# Designing an antibody Fv against a heavy-metal-associated domain

The target is a heavy-metal-associated domain-containing protein from Cyanophyceae.

Target sequence (residues cited without a prefix): MMNILQITVDGMSCRGCASKVEAIALDISGVIDCVVNFDKKHAVVRYNAETTTVERIQQTLQTAGYGVQLMVDA

Starting binder (heavy chain H: and light chain L:, each numbered sequentially): VH: EVQLQQSGVELVRAGSSVKMSCKASGYTFTNYNMNWVKQRPGQGLEWIGYNDLILDETTYNEKFKGKTTLTVDKSSNTAYMQLRSLTSEDSAVYFCARELRKGDRYSLDYWGQGTTLTVSS VL: DIQMTQIPSSLSASLGDRVSISCRASQDISNYLNWYQQKPDGTIKLLIYFASKLHSGVPSRFSGSGSGTDYSLTISNLEQEDIATYFCQQFRLTPLTFGGGTKLEIK

Predicted structure:
């Protein structure tokens, strides 16, 4: 089951840091794709919910030193 | 081969609006950011903003936020820039440019030929 | 905003010469520095990305160097086709900003 996670990512210091966040997320087993926009601090993570969880993705990025906040519909 | 084909020369009256186009071919349009750059005659280059085609987001240079609207039509592989409330200061050549962002390869790697806008009073 | 100062504004040299163009950023740009060439007909091409890396198809007589806030473009063995205006551009932070350009003429 493919799910989509949308998050706000803090702690990136430059446009090139977006690639680092993408690489960290892709190393998580079950993460299929991750796209980050530095200027909007917005990331979209596509993942297999049978293999990983939102909590694991969030914790992995937080452990790497990034602030992560789940995006909610307004 | 990557090509960005821009719309033709525009001669317009002050106070009106104009919408110019940039048609992409030779690559997957939705995988790259599309930027716009202004060059006034005999002067340097000024970045206007870009569309993020993956996340459907638009980022503007604050200087141009009230002047410009950047849109895309993914079905036709075309990016658009609209300029409003035209003055002589808007007379320039406007370029679209594809943005590559992988690892350390952040650059505007392919440019359109430019659209010349002349604003008459 | 990161200001980019480019020196000189114009440059005149002979075929076969070696020239250098300086670009300074108002703050560290961590090698997110590109160089572009604008030919007299107005067309623009990427030459160098990430301060020193050559874009595909660019002749090896073009080279870039520098770090931090100070960068340069060097053109060796100038050829007639190198008549152009050269721009540096930082890509670290928006707004993306360009140097003022260096117009190169060949005597």
């Amino acid at each position: 089951m493919m799910n989509i996670l949308q998050i706000t990512v803090d702690g990136m210091s430059c446009r090139g840091c977006a690639s680092k966040v993408e690489a960290i997320a892709l190393d998580i087993s079950g993460v299929i794709d991750c796209v980050v926009n530095f200027d909007k601090k917005h990331a979209v993570v596509r993942y297999n919910a049978e293999t990983t969880t939102v909590e694991r993705i969030q914790q992995t990025l937080q452990t790497a030193g990034y602030g992560v906040q789940l995006m909610v519909d307004a | 081969e990557v090509q960005l084909q821009q719309s033709g020369v525009e001669l317009v009256r002050a106070g009106s609006s104009v919408k110019m186009s940039c048609k992409a071919s030779g690559y997957t349009f939705t995988n790259y950011n599309m930027n716009w750059v202004k060059q006034r005659p005999g002067q340097g280059l000024e970045w206007i903003g870009y569309n993020d085609l993956i996340l459907d987001e638009t980022t503007y240079n604050e200087k141009f936020k009230g002047k410009t609207t950047l849109t895309v039509d993914k079905s036709s592989n075309t990016a658009y820039m609209q300029l409003r409330s035209l003055t002589s200061e808007d007379s320039a050549v406007y370029f679209c440019a594809r943005e590559l962002r992988k690892g350390d390869r952040y650059s505007l790697d392919y440019w359109g030929q430019g659209t010349t806008l002349t604003v008459s009073s | 905003d990161i200001q980019m100062t480019q020196i000189p504004s114009s440059l005149s040299a002979s075929l076969g010469d070696r020239v250098s163009i300086s670009c300074r950023a108002s703050q560290d740009i961590s090698n997110y520095l590109n160089w572009y060439q604008q030919k007299p007909d107005g067309t623009i091409k990427l030459l160098i990305y990430f301060a020193s890396k050559l874009h595909s198809g660019v002749p090896s007589r073009f080279s870039g160097s520098g770090s931090g806030t100070d960068y340069s473009l060097t053109i060796s063995n100038l050829e007639q086709e190198d008549i152009a205006t050269y721009f540096c551009q930082q890509f670290r932070l928006t707004p993306l900003t360009f140097g003022g350009g260096t117009k190169l003429e060949i005597k």

Every structure and binding outcome here is computed rather than measured.

## Trial 1

Suppose the binder takes H:Ile54 to Phe and H:Thr59 to Asp. What happens to binding?

Prediction: It probably weakens, so the starting design remains the working design. In CDR-H2, H:Ile54 rests against target Val35 and H:Thr59 against Asp39. The variant cannot be placed reliably. The new aspartate may repel Asp39, or the ring may crowd Val35.

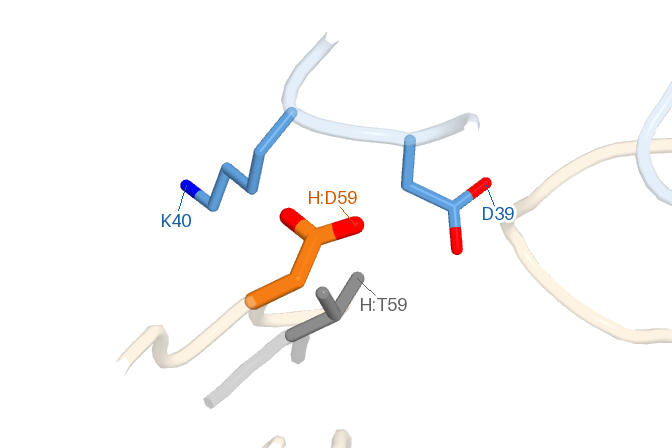
H:Thr59 to Asp near Asp39 and Lys40, with the old side chain gray, the new one orange and target residues blue. In every panel, a dashed line is a polar contact in that particular model; the discussion ignores those that don't recur across predictions.

## Trial 2

Does a variant with H:Leu55 to Asp, H:Thr59 to Ala and H:Arg101 to His bind better or worse?

Prediction: Far worse, with no dependable binding geometry. H:Leu55 covers Val35, Asn37 and Val44, a largely nonpolar strand surface ill suited to a charge. In CDR-H3, H:Arg101 forms a salt bridge with Glu22 and a hydrogen bond to the Val36 backbone, which the shorter histidine is unlikely to preserve. Alanine also offers Asp39 less surface.

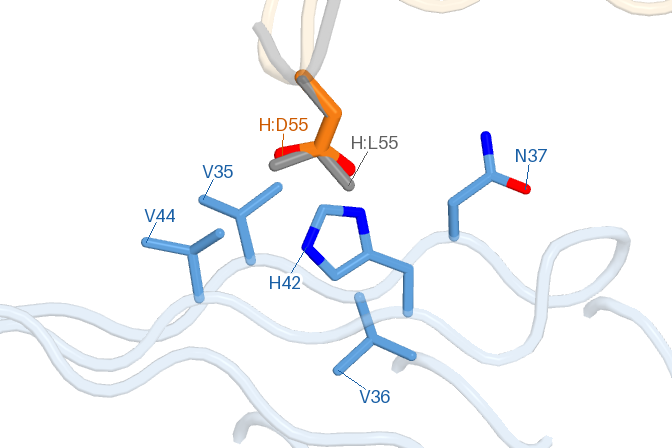
H:Leu55 to Asp, overlaid on the earlier pose, near Val35, Asn37 and Val44.

## Trial 3

Does swapping H:Glu57 to Leu leave less affinity than the working design has?

Prediction: No, affinity rises, and the swap is kept. The glutamate lies against Lys40 and His42 and hydrogen-bonds to the histidine. Leucine gives up that bond but touches both residues and adds Asn37. Nonpolar coverage seems to be worth more here than charge. The gain comes even though H:Tyr106 loses its hydrogen bond to the Arg15 backbone.

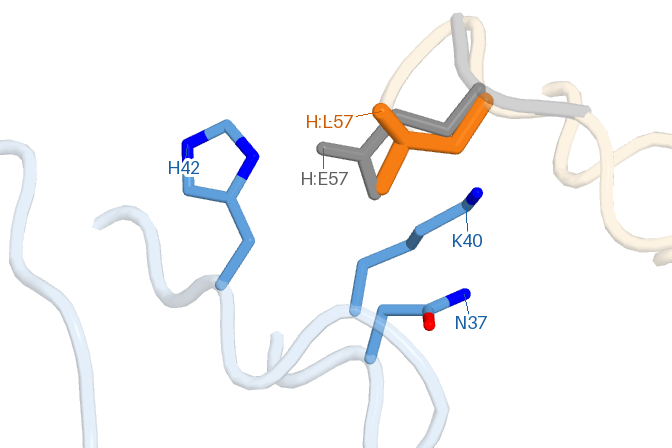
H:Glu57 to Leu beside Asn37, Lys40 and His42.

## Trial 4

What would H:Leu57 to Tyr, L:Arg92 to Ile and L:Thr94 to Leu do to binding?

Prediction: It would probably weaken sharply, and the model finds no convincing placement. In CDR-L3, L:Arg92 touches Cys14 and shares a backbone hydrogen bond with Arg15, while L:Thr94 contacts Arg15 and hydrogen-bonds to Asp39. Leucine lacks the hydroxyl for that bond, and tyrosine may be too bulky at H:57. No swap is isolated.

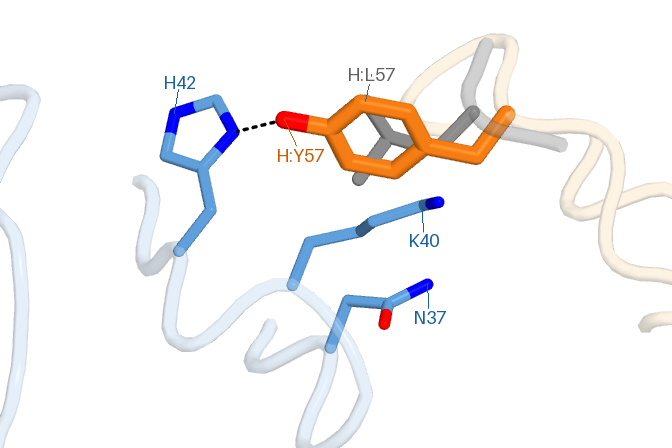
H:Leu57 to Tyr beside Asn37, Lys40 and His42.

## Trial 5

Is binding better or worse with H:Ile54 to Val and H:Leu108 to Phe?

Prediction: Better, and both swaps join the working design. The smaller valine keeps the contact with Val35. Neither residue at H:108, in CDR-H3, touches the target consistently, and L:Phe91 loses contact with Arg15. The contacts do not explain the gain.

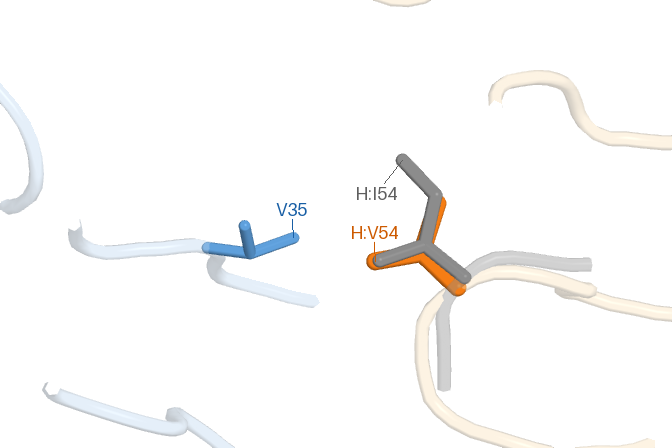
H:Ile54 to Val beside Val35.

## Trial 6

Does a variant with H:Asn33 to Asp and H:Gly103 to Asp retain less affinity?

Prediction: Yes, so it is set aside. H:Asn33, in CDR-H1, only grazes Arg15, and the aspartate makes no lasting contact despite its opposite charge. H:Gly103 brushes Gly16 and Ser19, and its replacement gains a backbone hydrogen bond to Ser19. Unpaired charges or lost glycine flexibility may outweigh that bond.

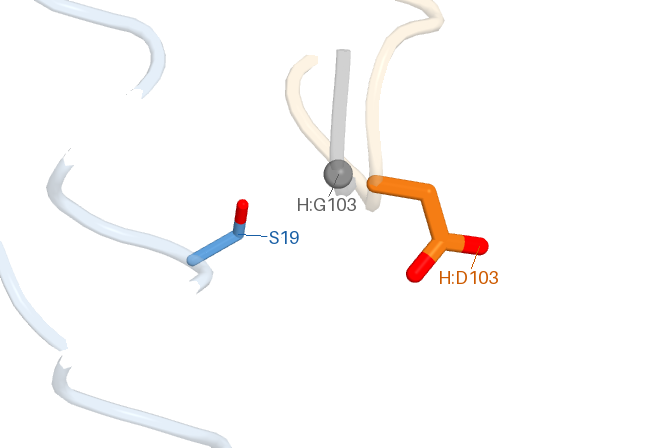
H:Gly103 to Asp beside Ser19.

## Trial 7

Suppose H:Asp52 to Lys is introduced alone. What happens to binding?

Prediction: It likely weakens greatly, leaving the complex uncertain. H:Asp52, in CDR-H2, hydrogen-bonds to Asn37. Lysine is longer, oppositely charged and unable to accept a hydrogen bond, so the site appears to need a short acceptor.

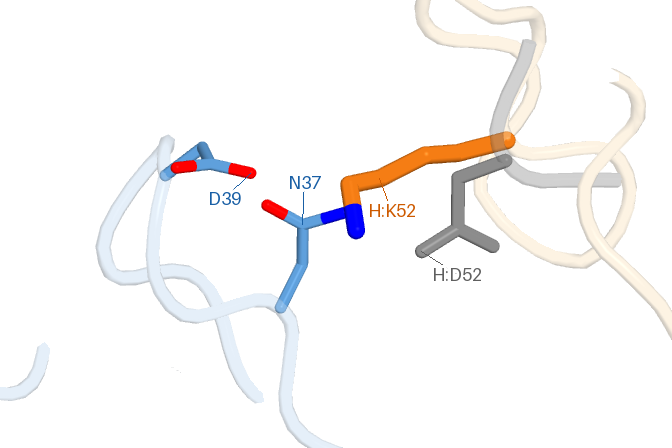
H:Asp52 to Lys, overlaid on the earlier pose, near Asn37 and Asp39.

## Trial 8

Would H:Asn33 to Asp with H:Leu57 to Tyr bind better or worse than the working design?

Prediction: Much worse. H:Asp33 again fails to engage Arg15. The tyrosine keeps leucine's neighbours and hydrogen-bonds to His42, but the H:Thr58 backbone loses its bond to Lys40. The ring may displace the loop, although the aspartate could share the blame.

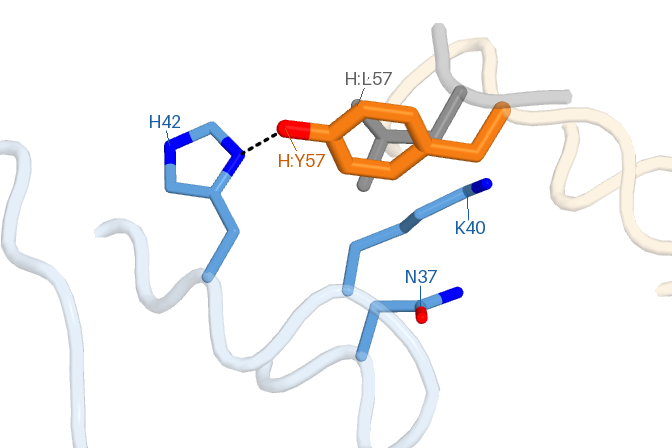
H:Leu57 to Tyr beside Asn37, Lys40 and His42.

## Trial 9

Do H:Tyr50 to Arg, H:Leu55 to Gly and L:Leu96 to Phe together lower affinity?

Prediction: Yes, greatly, and no trustworthy complex emerges. H:Tyr50 hydrogen-bonds to Asn37 and Asp39 and leans on the latter. Arginine could disturb this arrangement and brings positive charge near Arg15. Glycine strips away the side chain covering Val35 and Val44, while phenylalanine adds bulk where L:Leu96 meets Arg15.

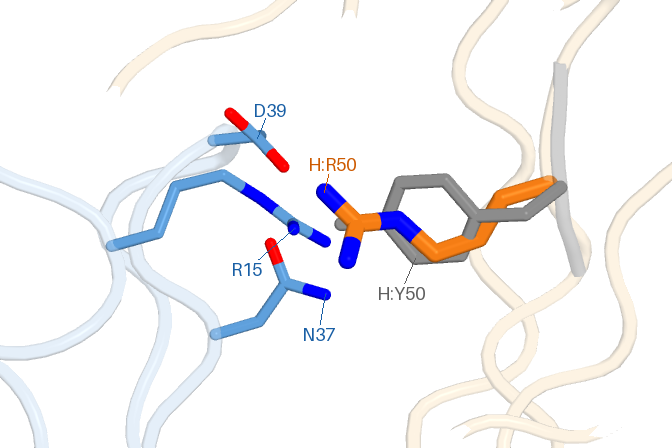
H:Tyr50 to Arg, overlaid on the earlier pose, near Arg15, Asn37 and Asp39.

## Trial 10

Suppose the light chain takes L:Tyr32 to Asp and L:Thr94 to Ser. How does binding respond?

Prediction: It likely improves, and both swaps carry forward. L:Tyr32, in CDR-L1, rests on Cys14 and Gly16, whereas aspartate makes no persistent contact. Serine gives up threonine's packing but keeps the Asp39 hydrogen bond and adds one to Arg15. A smaller hydroxyl side chain may fit better between these charges, though neither swap is tested alone.

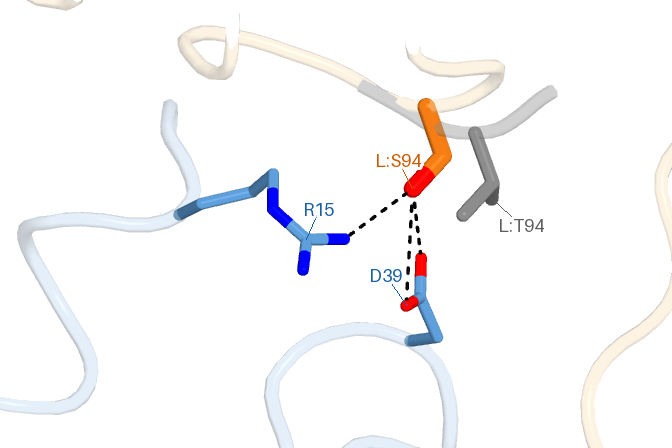
L:Thr94 to Ser beside Arg15 and Asp39.

## Trial 11

Is a variant with H:Leu57 to Asp, H:Arg105 to Glu and L:Ser94 to Thr a better or worse binder?

Prediction: Worse. Aspartate hydrogen-bonds to His42 but loses Asn37, much like the original glutamate. Threonine keeps Asp39 and drops the Arg15 bond. H:105 goes from skimming Ser19 to no stable contact. New contacts elsewhere (H:Leu55 with His42, H:Asp104 with Gly16, L:Phe91 with Arg15) apparently do not compensate.

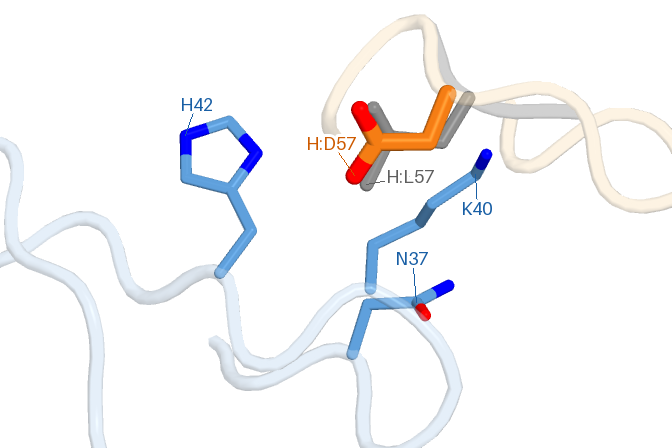
H:Leu57 to Asp beside Asn37, Lys40 and His42.

## Trial 12

Does the binder retain less affinity with H:Tyr50 to Gln, H:Asp52 to Asn and H:Thr59 to Asn?

Prediction: Yes, far less, and its position on the target is unresolved. The original residues together hold Asn37 and Asp39. All the replacements can form hydrogen bonds, so polarity alone seems insufficient. The ring, the charge or the precise geometry may matter.

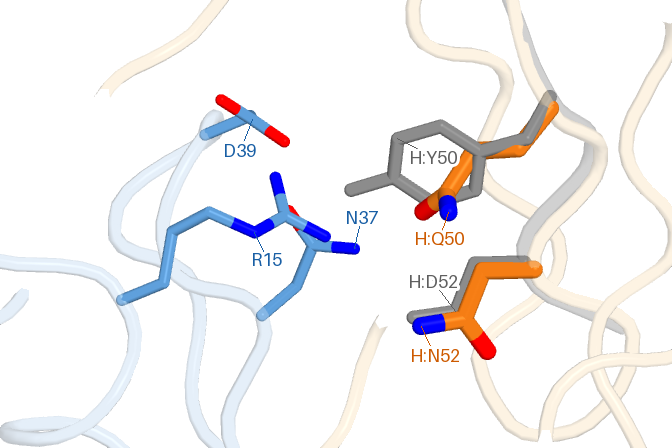
H:Tyr50 to Gln and H:Asp52 to Asn, overlaid on the earlier pose, near Arg15, Asn37 and Asp39.

## Trial 13

What happens to binding if H:Tyr50 to Gln is paired with H:Tyr106 to Arg?

Prediction: It probably falls steeply, with no reliable model of the complex. H:Tyr106, in CDR-H3, hydrogen-bonds to the Arg15 backbone in the working design, and an arginine there may repel Arg15. Glutamine again removes the ring beside Asp39, so either swap could be responsible.

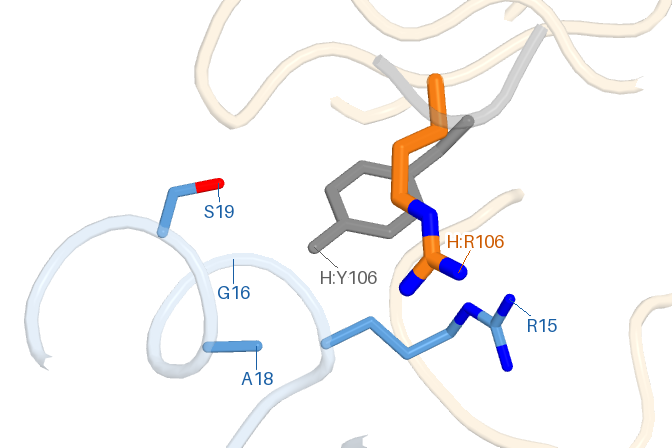
H:Tyr106 to Arg, overlaid on the earlier pose, near Arg15, Gly16 and Ser19.

## Trial 14

With H:Arg105 to Glu, L:Arg92 to Lys and L:Leu96 to Gly, does the variant hold the target more or less tightly than the working design?

Prediction: More tightly, and all three swaps enter the working design. Lysine preserves the Cys14 contact and the backbone bond with Arg15. Glutamate forms no regular contact in place of the faint one with Ser19, and glycine gives up leucine's contact with Arg15. Elsewhere, L:Phe91 meets Arg15 and H:Asp104 meets Gly16, while H:Glu99 loses its salt bridge to Arg15. Extra room may let Arg15 resettle, but no single swap can be credited.

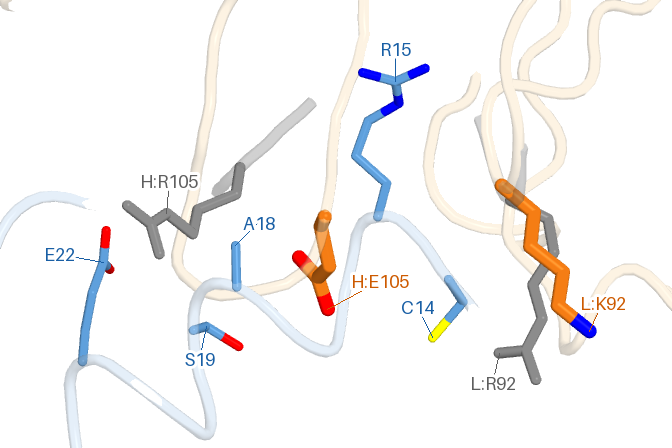
L:Arg92 to Lys and H:Arg105 to Glu near Cys14, Arg15, Ser19 and Glu22.

## Trial 15

Does H:Leu57 to Ile with H:Arg101 to Ala leave less affinity?

Prediction: Yes, much less, and the binding mode becomes uncertain. Alanine cannot make the salt bridge to Glu22, a plausible cause. Isoleucine branches closer to the backbone than leucine and may also fit poorly against Asn37, Lys40 and His42.

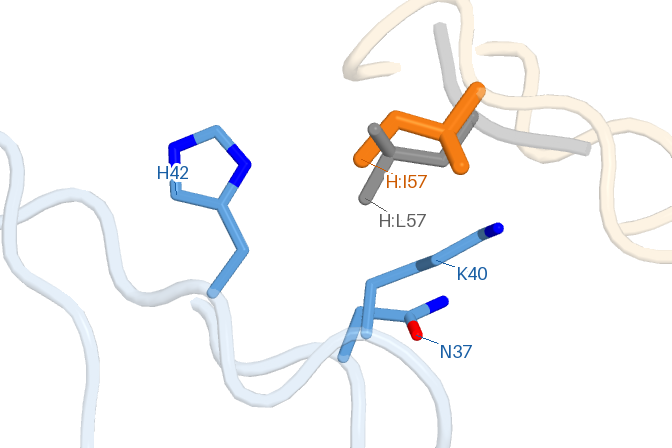
H:Leu57 to Ile, overlaid on the earlier pose, near Asn37, Lys40 and His42.

## Trial 16

Suppose H:Leu55 to Phe and H:Leu57 to Glu are introduced. What happens to binding?

Prediction: It probably weakens a great deal. Phenylalanine keeps Val35, Asn37 and Val44 and spreads onto Val36, His42 and Ala43. Glutamate regains the His42 hydrogen bond but loses Asn37, reversing the favorable swap of trial 3. The ring's wider reach does not rescue the variant and could reflect crowding.

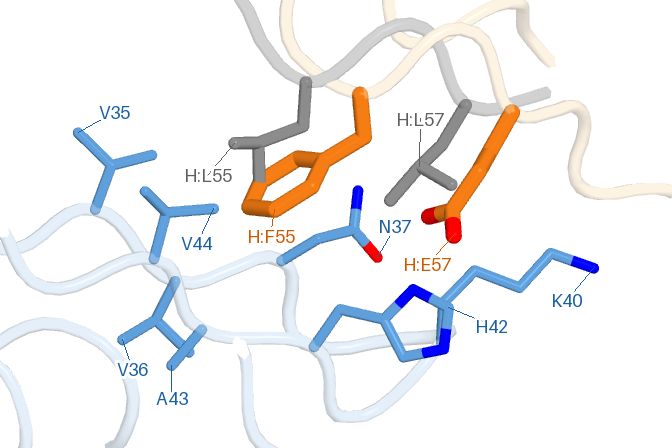
H:Leu55 to Phe and H:Leu57 to Glu near Val35, Asn37, Lys40, His42 and Val44.

## Trial 17

Does H:Asp52 to Leu bind better or worse than the working design?

Prediction: Far worse, with no credible placement. Leucine resembles aspartate in shape but cannot hydrogen-bond to Asn37. Together with the lysine result, this suggests that the site depends on aspartate's polar chemistry.

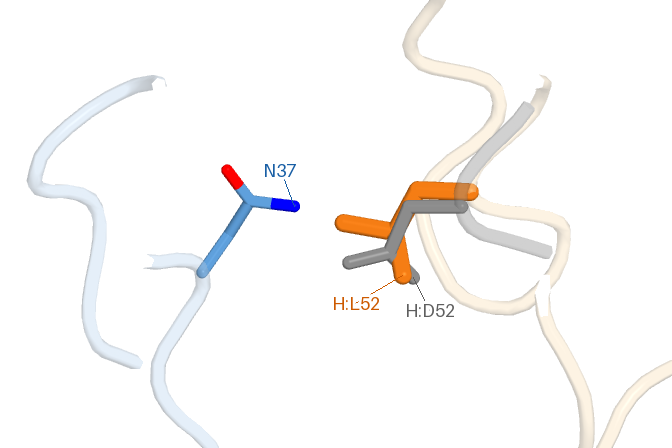
H:Asp52 to Leu, overlaid on the earlier pose, near Asn37.

## Trial 18

Does a variant with H:Leu57 to Ile and H:Tyr106 to Gly retain less affinity?

Prediction: Yes, far less, and the model cannot settle on a complex. Glycine removes the ring that lies against Arg15 and the hydroxyl that can bond to its backbone. Isoleucine again alters the shape facing Asn37, Lys40 and His42, so the two effects cannot be separated.

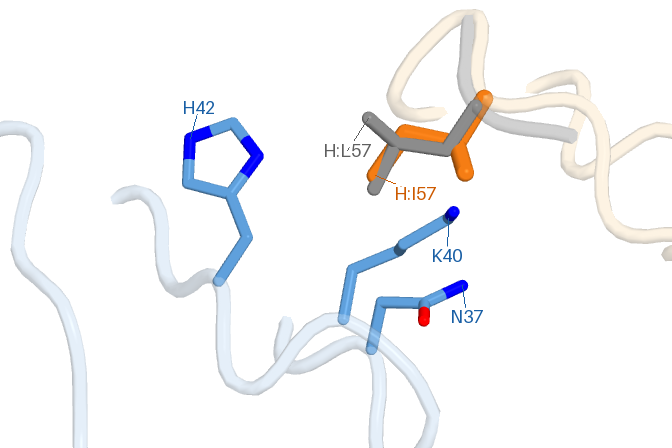
H:Leu57 to Ile beside Asn37, Lys40 and His42.

## What the target wants from a binder

The best design comes from trial 14. It is predicted to bind far better than the start, with a confidently modelled interface. It carries H:Ile54 to Val, H:Glu57 to Leu, H:Arg105 to Glu, H:Leu108 to Phe, L:Tyr32 to Asp, L:Arg92 to Lys, L:Thr94 to Ser and L:Leu96 to Gly.

Final sequence: VH: EVQLQQSGVELVRAGSSVKMSCKASGYTFTNYNMNWVKQRPGQGLEWIGYNDLVLDLTTYNEKFKGKTTLTVDKSSNTAYMQLRSLTSEDSAVYFCARELRKGDEYSFDYWGQGTTLTVSS VL: DIQMTQIPSSLSASLGDRVSISCRASQDISNDLNWYQQKPDGTIKLLIYFASKLHSGVPSRFSGSGSGTDYSLTISNLEQEDIATYFCQQFKLSPGTFGGGTKLEIK

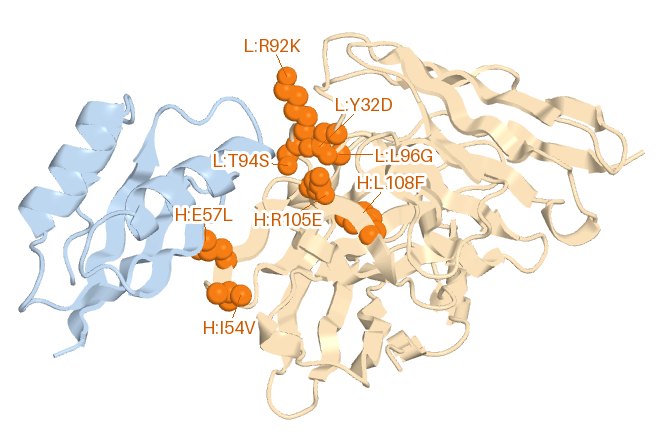
The whole final complex, with the target pale blue, the binder pale orange and side chains that differ from the start as orange spheres.

Along the target's strands, the predictions favor modest aliphatic side chains: H:Val54 on Val35, H:Leu55 across Val35 and Val44, and H:Leu57 against Asn37, Lys40 and His42. Around Asn37 and Asp39, they favor the hydrogen bonds of H:Asp52 and H:Tyr50, with H:Thr59 alongside. On the helical side, they favor H:Arg101 paired with Glu22, and Arg15 held by the rings of H:Tyr106 and L:Phe91, the backbone of L:Lys92 and the small hydroxyl side chain of L:Ser94.

The predictions disfavor lysine or leucine at H:52 and glutamate at H:57. Only these positions are tested singly, so the other preferences are less certain. Variants with aromatic rings at H:54, H:55 or H:57, or without H:Tyr50, H:Arg101 or H:Tyr106, all fare worse in the models, and an added contact or hydrogen bond does not by itself signal stronger predicted binding.